The target is a C4-type zinc ribbon domain-containing protein from Chloroflexota.

Target sequence: MSVARQLYQLQEVDLEIESAERALARVISQIGESAEVAKVRQQLEQEQKRLEELKHQQHSAEWEIDDVVTKLTAAEETLFSGRVKNPKELTNLQREVDVLKTQRDHLEEKALEVIERVEQSEASLSEVSKRLETLTAEWQSQQKQLSEEKERLKSVLAALGSKRQLLAGEIEPQAVEFYQGLKKDKGTAVARVEQGICRGCRISLPTTELQQARGGNLVQCSSCGRILFLA

Starting minibinder sequence: DDDDDDDEEDDEEQEAILEALDELAEALVEYAREHGDDEAVERVKRVFRRLRPRVKLFFLMRRFKRRQRYRARRRRRRRR

Folding the sequences together gives this model.
């Protein structure tokens, strides 16, 4: 087996390693907290605070109604009891009852508005809570799949590393060193020759270089410097 | 004593009425969707969104009236 062919096989393994390393890096970058889940969790907290404030307003509206109903009931009892006989006092008491009834009606309309806001806030909170539950479940499932893929890629890289060690051990050390320098510089160190063309740079090769490569010699492309491999 | 029992009954009745309203709204929305009437879907939702708070206010006013009867009985006992 020629040194060029040995280096080509080493390059195929190195390219597989690079591909698996990039895939592993992408998987690792996706493992961790979700910004979307964190954002919806914050939205849930804001909705909870809004609901608490609205319930506080509802409670205050209830107290206002209780107060006016208490005063109205007392005034109505006095008016209809027969205990007050003075015509001027009866007229004043009737006016007080009318004022309290107007205040009660106003407070009922205010309370209705607050109750409507509480209902809407409760519906919004429920909707956000369901969205958070769904997103969290999806995130957990995704994280499990990513963890499994991470372990699979680690196993693949371990196997490729072992294969690389065996292939490199069969190659003259100086040739491996030369290959590694070229690969670092150019991304690939070995180029196939097809129809007299270097496939690394796609430039035609001089006849002398083709003859040297056919002879089993380690030959570089005069245009790009890659090691030439004839199948 | 009786007021506490009435409050619990009102809470149960309010819950039952709200559940019945929700079921009716869901049935009407489903019917409107089956007939492709998107405008009717929105009308039903709007009507029931406004109706639920009115049911809650109705029971709130009943609770206040009940409190007044309790307070009146307590005042009469103190006058004796």
């Amino acid at each position: 087996m020629s040194v060029a062919r040995q280096l080509y096989q080493l390059q195929e393994v190195d390219l597989e390693i690079e591909s698996a390393e990039r895939a592993l890096a992408r998987v690792i970058s996706q493992i961790g907290e979700s910004a979307e889940v964190a954002k919806v969790r914050q939205q849930l907290e804001q909705e909870q605070k809004r609901l608490e404030e609205l319930k506080h307003q509802q409670h205050s509206a209830e107290w206002e109604i209780d107060d006016v109903v208490t005063k109205l009931t007392a005034a109505e009892e006095t008016l209809f009891s027969g205990r007050v006989k003075n015509p001027k006092e009866l007229t004043n008491l009737q006016r007080e009852v009318d004022v309290l009834k107007t205040q009660r009606d106003h407070l009922e309309e205010k309370a209705l508005e607050v109750i409507e806001r509480v209902e809407q806030s409760e519906a919004s909170l429920s909707e956000v809570s369901k969205r958070l539950e769904t997103l969290t479940a999806e995130w957990q499932s995704q994280q499990k799949q990513l963890s499994e893929e991470k372990e699979r890629l680690k196993s693949v890289l371990a196997a490729l590393g072992s294969k690389r060690q065996l292939l490199a051990g069969e190659i003259e050390p100086q040739a491996v060193e030369f290959y590694q320098g070229l690969k670092k510089d150019k991304g690939t160190a070995v180029a196939r020759v097809e129809q007299g063309i270097c496939r690394g740079c796609r430039i035609s090769l001089p006849t002398t270089e083709l003859q040297q490569a056919r002879g089993g010699n380690l030959v570089q492309c005069s245009s790009c410097g890659r090691i030439l491999f004839l199948a | 004593d009786d007021d506490d029992d009435d409050d619990e009954e009102d809470d149960e009745e309010q819950e039952a009425i709200l559940e019945a309203l929700d079921e009716l709204a869901e049935a009407l929305v489903e019917y409107a969707r089956e007939h492709g009437d998107d405008e009717a879907v929105e009308r039903v939702k709007r009507v029931f969104r406004r109706l639920r708070p009115r049911v809650k206010l109705f029971f709130l006013m009943r609770r206040f009236k009940r409190r007044q009867r309790y307070r009146a009985r307590r005042r009469r006992r103190r006058r004796r």

Every structure and binding outcome here comes from computation, and nothing has been measured in the laboratory.

## Variant 1: position 58

We begin with p.Phe58Tyr, in the binder's second helix, where the phenylalanine makes no lasting contact with the target. Predicted binding is stronger, and this variant becomes the best design so far.

The tyrosine makes no lasting contact either. It keeps the aromatic ring and adds a hydroxyl, which might suit a position exposed to water, but the contacts do not explain the gain.

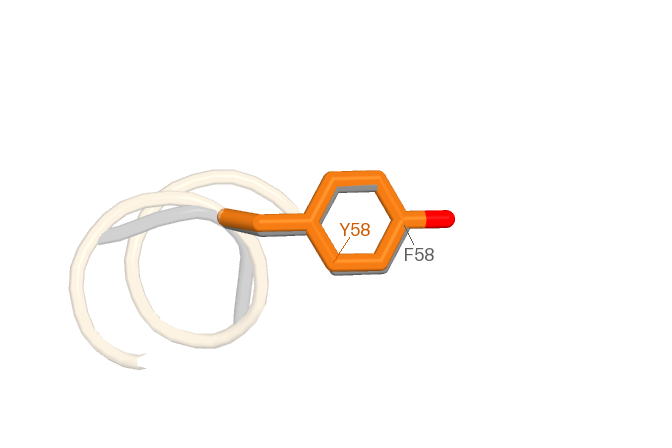
The binder's p.Phe58Tyr change, with no target residue near enough to draw; in the close-ups, old side chains are gray, new ones orange and target residues blue. These views use one predicted model apiece and draw its polar contacts as dashes; some don't hold up in repeat predictions, and the text doesn't count them.

## Variant 2: positions 56 and 57

Next come two neighboring changes in the same helix, p.Lys56Tyr and p.Leu57Val. The binder's Lys56 lies against the target's Ile115 and Glu119 and forms salt bridges with Glu119 and Glu122. Beside it, Leu57 rests on the target's Leu112 and Ile115. The calculation strongly disfavors the pair, and we keep neither change.

The binder can no longer be placed reliably, so we have no new contacts to read. Tyrosine removes a positive charge from between acidic partners, while valine shortens a hydrophobic side chain and is less comfortable in a helix. Either could do the damage, and this variant cannot separate them.

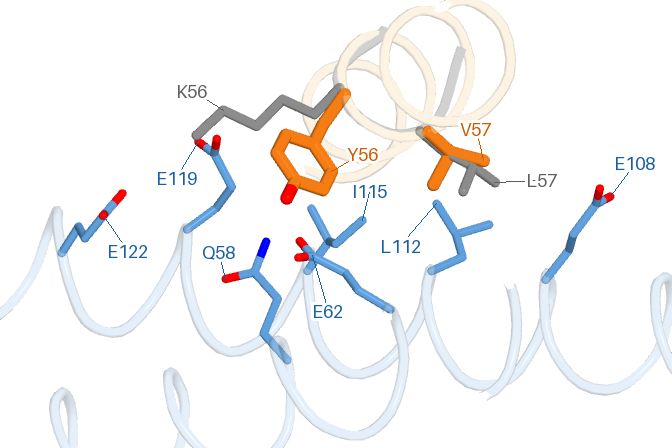
The p.Lys56Tyr and p.Leu57Val variant laid onto the earlier design's pose, near target residues including Leu112, Ile115, Glu119 and Glu122.

## Variant 3: positions 50 and 64

Now we combine p.Arg50His with p.Phe64Ala, both in the second helix. The binder's Arg50 only grazes the target's Glu116, whereas Phe64 sits against Glu62, Ile65 and Asp66. This combination is favored by the calculation, and both changes enter the best design so far.

His50 is just as marginal at Glu116, and Ala64 only brushes the target's Ile65, Asp66 and Val69. Nearby, the binder's Leu60 now reaches Ile65 and its Met61 reaches Arg104, although its Arg75 loses a salt bridge to Glu77. Removing the ring may let neighboring side chains settle closer, but we cannot assign the gain to either change from this variant alone.

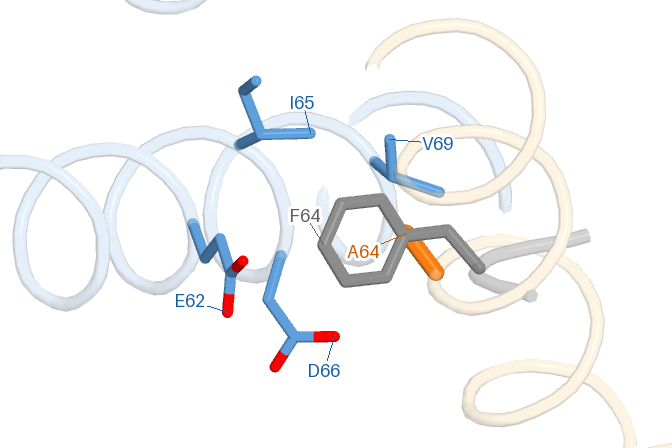
The p.Phe64Ala change beside the target's Glu62, Ile65, Asp66 and Val69.

## Variant 4: position 57

Here the only change is p.Leu57Ser, which replaces the binder leucine that covers the target's Leu112 and Ile115. Predicted binding becomes much weaker, so the leucine stays.

The binder adopts a different pose, with Ser57 hydrogen-bonded to the target's Gln58 and Glu62. A small polar side chain cannot shield a hydrophobic patch as leucine does, and the new hydrogen bonds appear to be poor compensation. Leu57 probably anchors the original pose, a reading that also fits the result of the valine-containing variant.

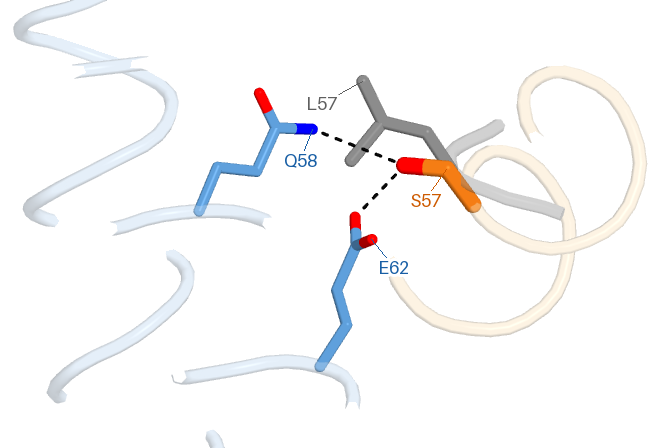
The p.Leu57Ser change with the target's Gln58 and Glu62, with the old binder laid onto the new pose.

## Variant 5: position 64

With p.Ala64Phe we restore the ring while keeping His50. The binder's alanine has only glancing contact with the target's Ile65, Asp66 and Val69. The result is weaker predicted binding, and we retain alanine.

Phe64 regains its place against the target's Glu62, Ile65 and Asp66, but the binder's Leu60 loses Ile65. The two side chains may compete for that surface. In this sequence context, the comparison suggests that alanine contributed to the gain in variant 3.

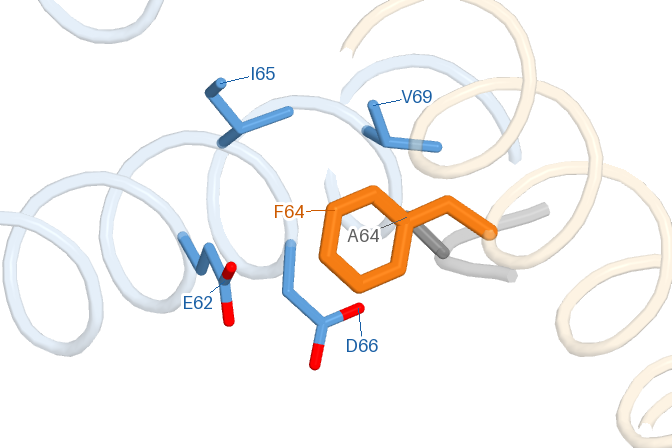
The p.Ala64Phe change, shown with target residues Glu62, Ile65, Asp66 and Val69.

## Variant 6: position 26

We move to the binder's first helix for p.Glu26Asp, at a glutamate with no regular partner on the target. Predicted binding is essentially unchanged, and the change is not carried forward.

Aspartate also stays out of the interface. It keeps the negative charge on a shorter side chain, a difference the target probably has little opportunity to sense.

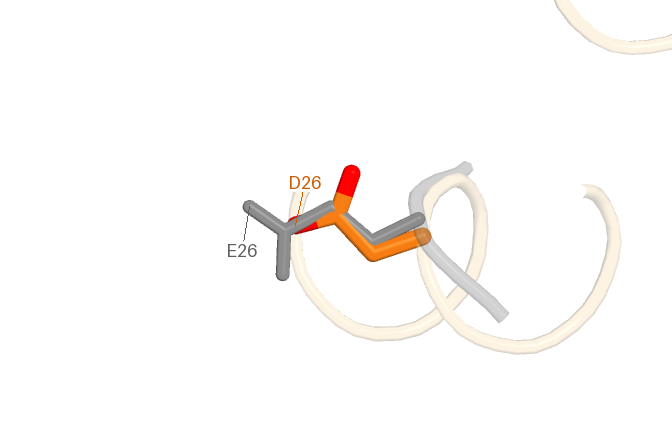
The p.Glu26Asp change, with no target residue close enough to appear.

## Variant 7: position 53

Back in the second helix, p.Pro53Ala replaces a binder proline that lies against the target's Ile115, Glu116 and Glu119. The calculation favors alanine, giving us a new best design so far.

Ala53 holds on to Ile115 and Glu116 but no longer reaches Glu119. One turn earlier, the binder's Arg49 now leans on the target's Glu119 and Gln120, and His50 donates a hydrogen bond to Glu116. Proline lacks the backbone NH needed for regular helical hydrogen bonding, while alanine is an excellent helix former. A more regular helix may therefore bring that preceding turn into better contact.

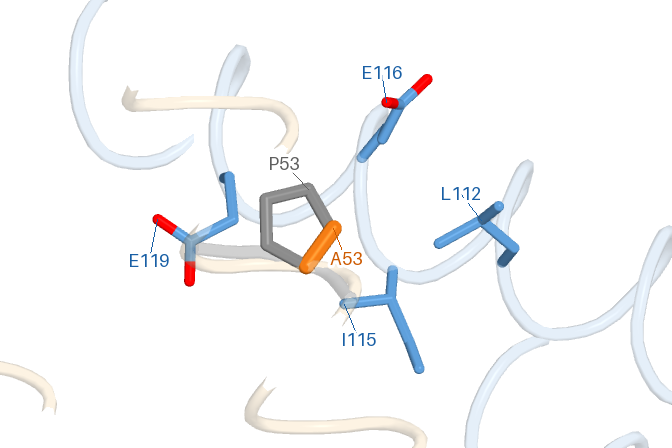
The p.Pro53Ala change among the target's Leu112, Ile115, Glu116 and Glu119.

## Variant 8: position 64

We now apply p.Ala64Phe to the design carrying Ala53. As before, the binder's Ala64 just skims the target's Ile65, Asp66 and Val69. This time the calculation has no clear preference, and alanine remains.

The ring meets the target's Glu62, Ile65 and Asp66, and the binder's Arg75 recovers its salt bridge with Glu77. In exchange, the binder's Leu60 loses Ile65 and its Met61 loses Arg104. These gains and losses may roughly cancel. Together with variant 5, this suggests that the preference at position 64 depends on the rest of the binder.

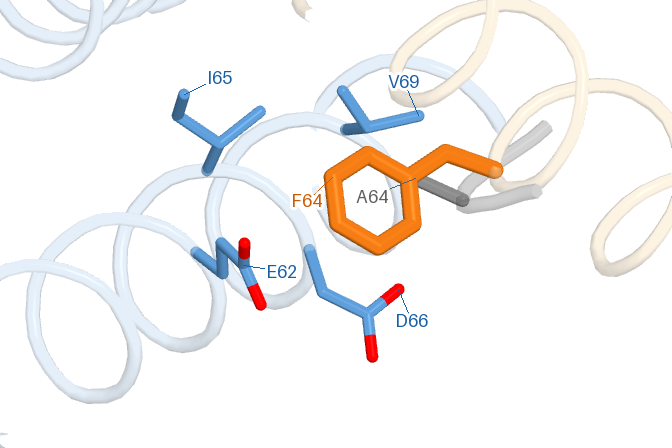
The p.Ala64Phe change facing Glu62, Ile65, Asp66 and Val69 of the target.

## Variant 9: positions 11 and 64

This variant pairs p.Asp11Glu with p.Ala64Phe. The binder's Asp11, in the first helix, has no persistent target contact, and Ala64 lightly touches the target's Ile65, Asp66 and Val69. Predicted binding stays about level, so neither change is adopted.

Glu11 finds no partner. Phe64 again contacts the target's Glu62, Ile65 and Asp66, with the same gains and losses for Arg75, Leu60 and Met61 of the binder as in variant 8. Lengthening an acidic side chain outside the interface seems to add nothing.

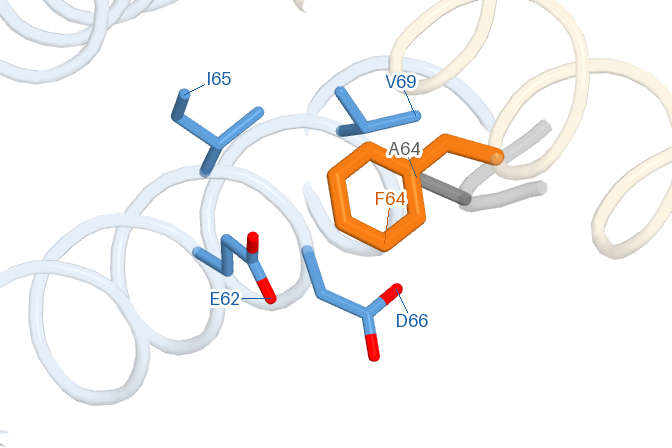
The p.Ala64Phe change in this double variant, with the target's Glu62, Ile65, Asp66 and Val69.

## Variant 10: position 61

Consider p.Met61Val, in the second helix. The binder's methionine stretches across the target's Ile65, Arg104 and Glu108. Valine is disfavored by the calculation, and we keep Met61.

Of those partners, Val61 retains only Glu108. Methionine is long and flexible enough to reach both the isoleucine and the nonpolar stems of the charged residues. Valine is hydrophobic too, but its short, branched side chain probably cannot span this site.

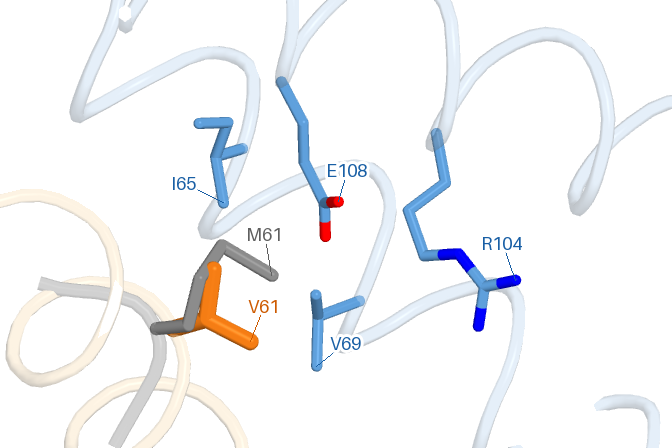
The p.Met61Val change near the target's Ile65, Val69, Arg104 and Glu108.

## Variant 11: position 19

The change p.Glu19Ala removes a charge from the binder's first helix, at a residue that does not consistently touch the target. We see no appreciable shift in predicted binding, and the glutamate stays.

Ala19 is likewise out of contact. Shedding a negative charge might seem useful against an acidic target surface, but this position is probably too far removed to matter.

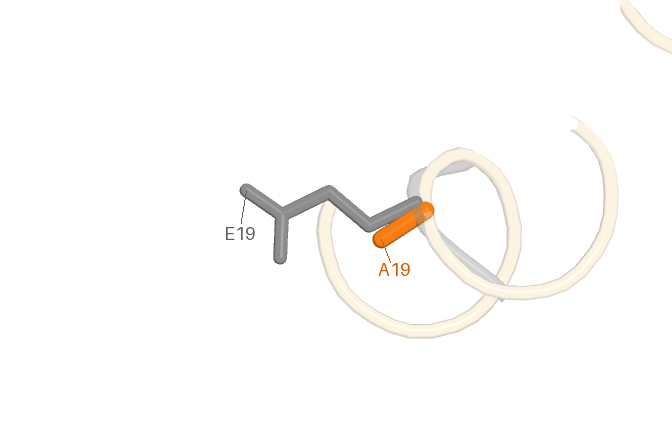
The p.Glu19Ala change, with no target residue within drawing range.

## Variant 12: positions 54 and 61

Here p.Arg54Met accompanies p.Met61Val in the second helix. The binder's Arg54 rests against the target's Leu112, and Met61 spans Ile65, Arg104 and Glu108. Together they weaken predicted binding, and both are dropped.

Met54 only grazes Leu112, and Val61 again keeps just Glu108. The binder's His50 gains contact with Leu112, while its Arg49 loses Glu119. Since valine was disfavored on its own, it may account for the decline. Methionine at position 54 does not rescue it, but its separate effect is unknown.

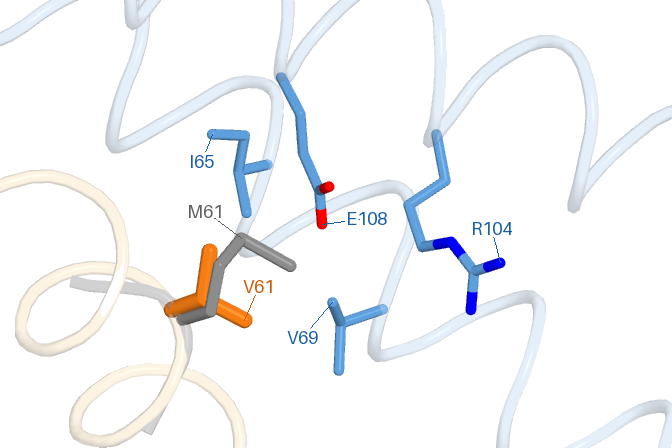
The p.Met61Val change in this double variant, alongside target residues Ile65, Val69, Arg104 and Glu108.

## Variant 13: positions 46 and 64

Now p.Arg46Gln is combined with p.Ala64Phe. The binder's Arg46, in the second helix, has no stable target partner, while Ala64 sits at the fringe of the target's Ile65, Asp66 and Val69. The calculation rates the variant about even with the best design so far, which we keep.

Gln46 makes a faint contact with the target's Glu116. Phe64 lies against Glu62, Ile65 and Asp66, and the binder's Leu60 once more gives up Ile65. The ring again appears to trade one contact for another.

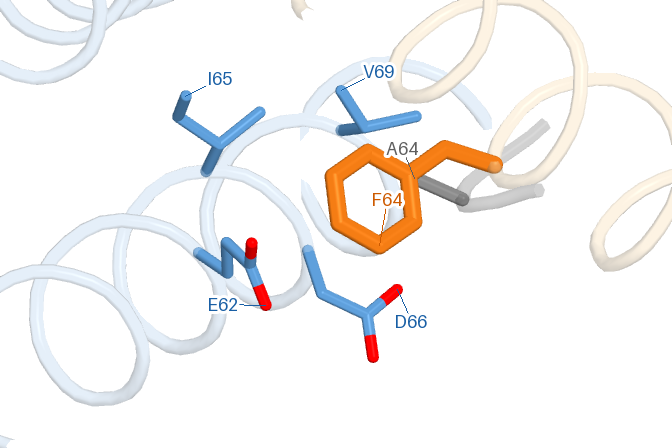
The p.Ala64Phe change, drawn with the target's Glu62, Ile65, Asp66 and Val69.

## Variant 14: position 71

Further along the second helix is p.Arg71Lys. The binder's arginine forms a salt bridge with the target's Asp66 and a hydrogen bond with Thr70. Predicted binding holds roughly steady, and Arg71 is retained.

Lysine loses both interactions and merely brushes Thr70. Perhaps those exposed polar contacts contribute little because water competes for them, or perhaps a positive charge in the vicinity is enough.

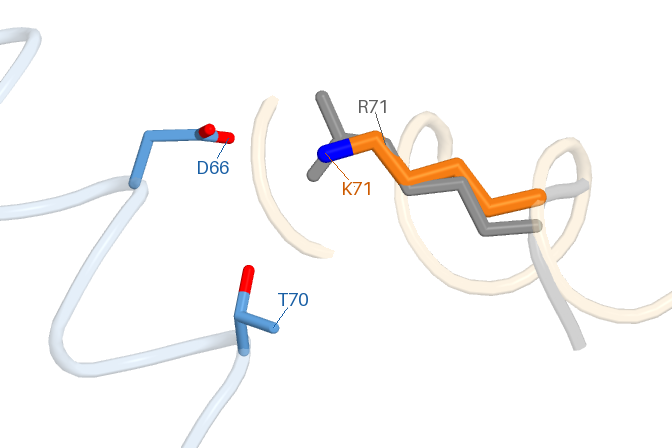
The p.Arg71Lys change beside the target's Asp66 and Thr70.

## Variant 15: position 65

With p.Lys65Thr we alter a second-helix binder residue that has only slight contact with the target's Val69. The calculation is indifferent, so lysine stays.

Thr65 is similarly peripheral to Val69. Elsewhere, the binder's Arg76 gains a salt bridge to the target's Glu77, and its Arg71 loses the hydrogen bond to Thr70. This edge position seems to tolerate either side chain.

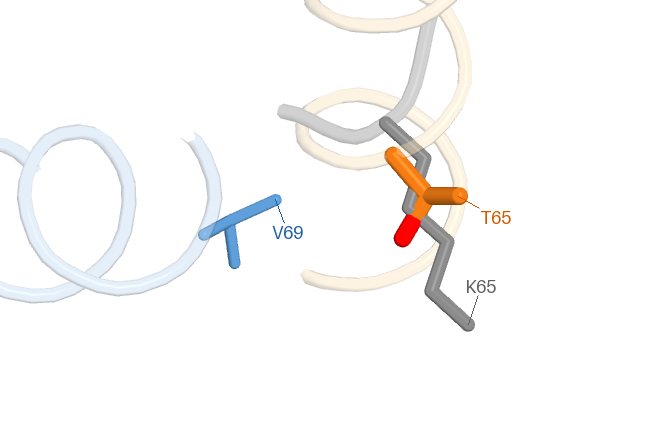
The p.Lys65Thr change next to the target's Val69.

## Variant 16: position 46

We take p.Arg46Gln by itself, replacing a binder arginine that makes no sustained contact with the target. Predicted binding is much the same, and the change is left out.

Gln46 just reaches the target's Glu116, as in variant 13. Neither that light touch nor the lost positive charge appears to count for much.

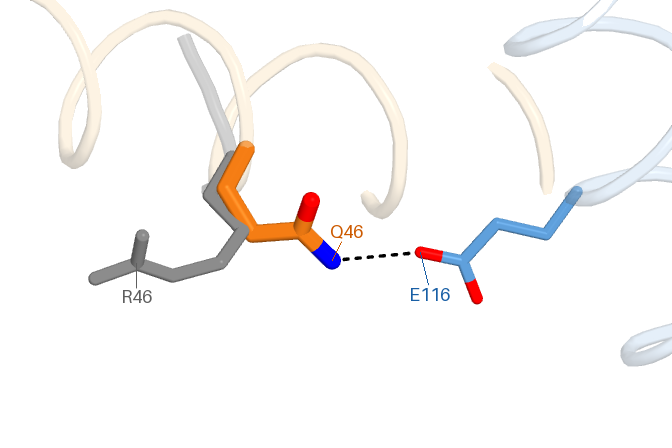
The p.Arg46Gln change near the target's Glu116.

## Variant 17: positions 64 and 68

This variant joins p.Ala64Phe to p.Gln68Ala, one helical turn away. The binder's Ala64 skims the target's Ile65, Asp66 and Val69. Gln68 lies against Val69, Thr70 and Thr73, with a hydrogen bond to Thr70. Predicted binding is stronger, and both changes are carried forward.

Phe64 now covers the target's Val69 as well as Glu62, Ile65 and Asp66. Ala68 keeps Val69 and Thr73 but relinquishes Thr70. The binder's Arg76 gains a salt bridge to Glu77, while its Leu60 loses Ile65.

Phenylalanine alone made no clear difference in this background, so the change at position 68 appears to matter. A smaller neighbor may let the ring settle against Val69. However, Ala68 is never tested alone, so we cannot tell whether it needs the ring.

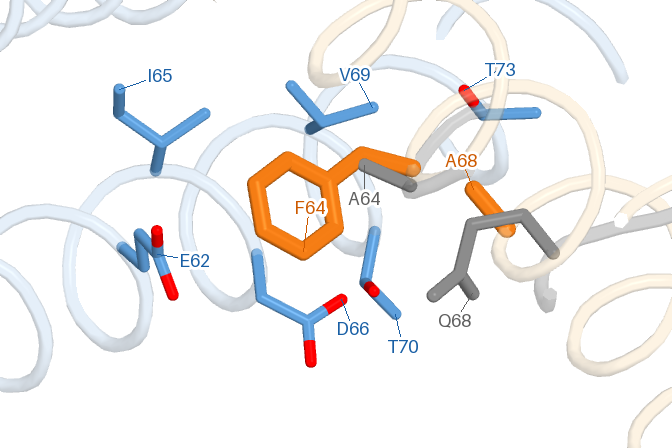
The p.Ala64Phe and p.Gln68Ala changes with the target's Glu62, Ile65, Asp66, Val69, Thr70 and Thr73.

## What the predictions favor

Variant 17 is the best design overall, with much stronger predicted binding than the start and a confidently modelled interface. It carries p.Arg50His, p.Pro53Ala, p.Phe58Tyr and p.Gln68Ala, with position 64 back at its original phenylalanine.

Final minibinder sequence: DDDDDDDEEDDEEQEAILEALDELAEALVEYAREHGDDEAVERVKRVFRHLRARVKLYFLMRRFKRRARYRARRRRRRRR

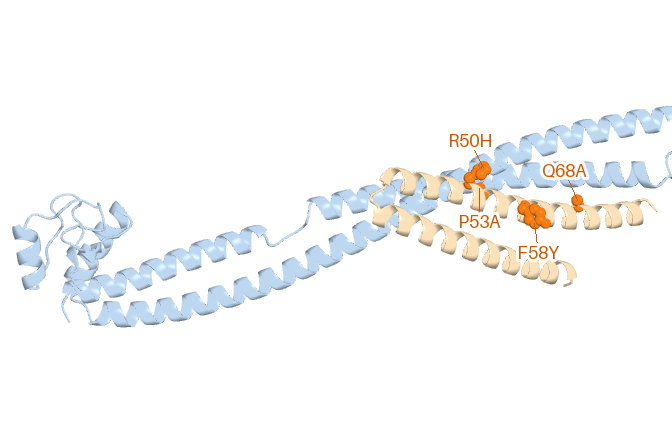
The final complex, with the target in pale blue, the binder in pale orange and side chains that differ from the start as orange spheres.

The predictions favor a binder helix that lays nonpolar side chains along the target's helices. Leucine at binder position 57 covers the target's Leu112 and Ile115, and a long, flexible methionine at 61 spans Ile65, Arg104 and Glu108. Alanine is preferred to proline at 53, against Ile115 and Glu116. Near the target's Val69, the favored combination is phenylalanine at 64 with a small alanine at 68, although the ring brings no benefit beside glutamine.

Polar residues meet the surrounding acidic surface. In the final model, the binder's Arg52 and Lys56 pair with the target's Glu119, His50 with Glu116, Arg71 with Asp66 and Arg76 with Glu77. Their individual value is less certain, since Arg71 can give way to lysine at little predicted cost.

The calculations argue against serine at binder position 57, valine at 61, and tyrosine at 56 combined with valine at 57. The changes tried in the first helix offer no predicted gain. Above all, the predictions favor keeping the target's Leu112, Ile115 and Ile65 covered by side chains long enough to reach them, presented from a helix free of proline at the interface.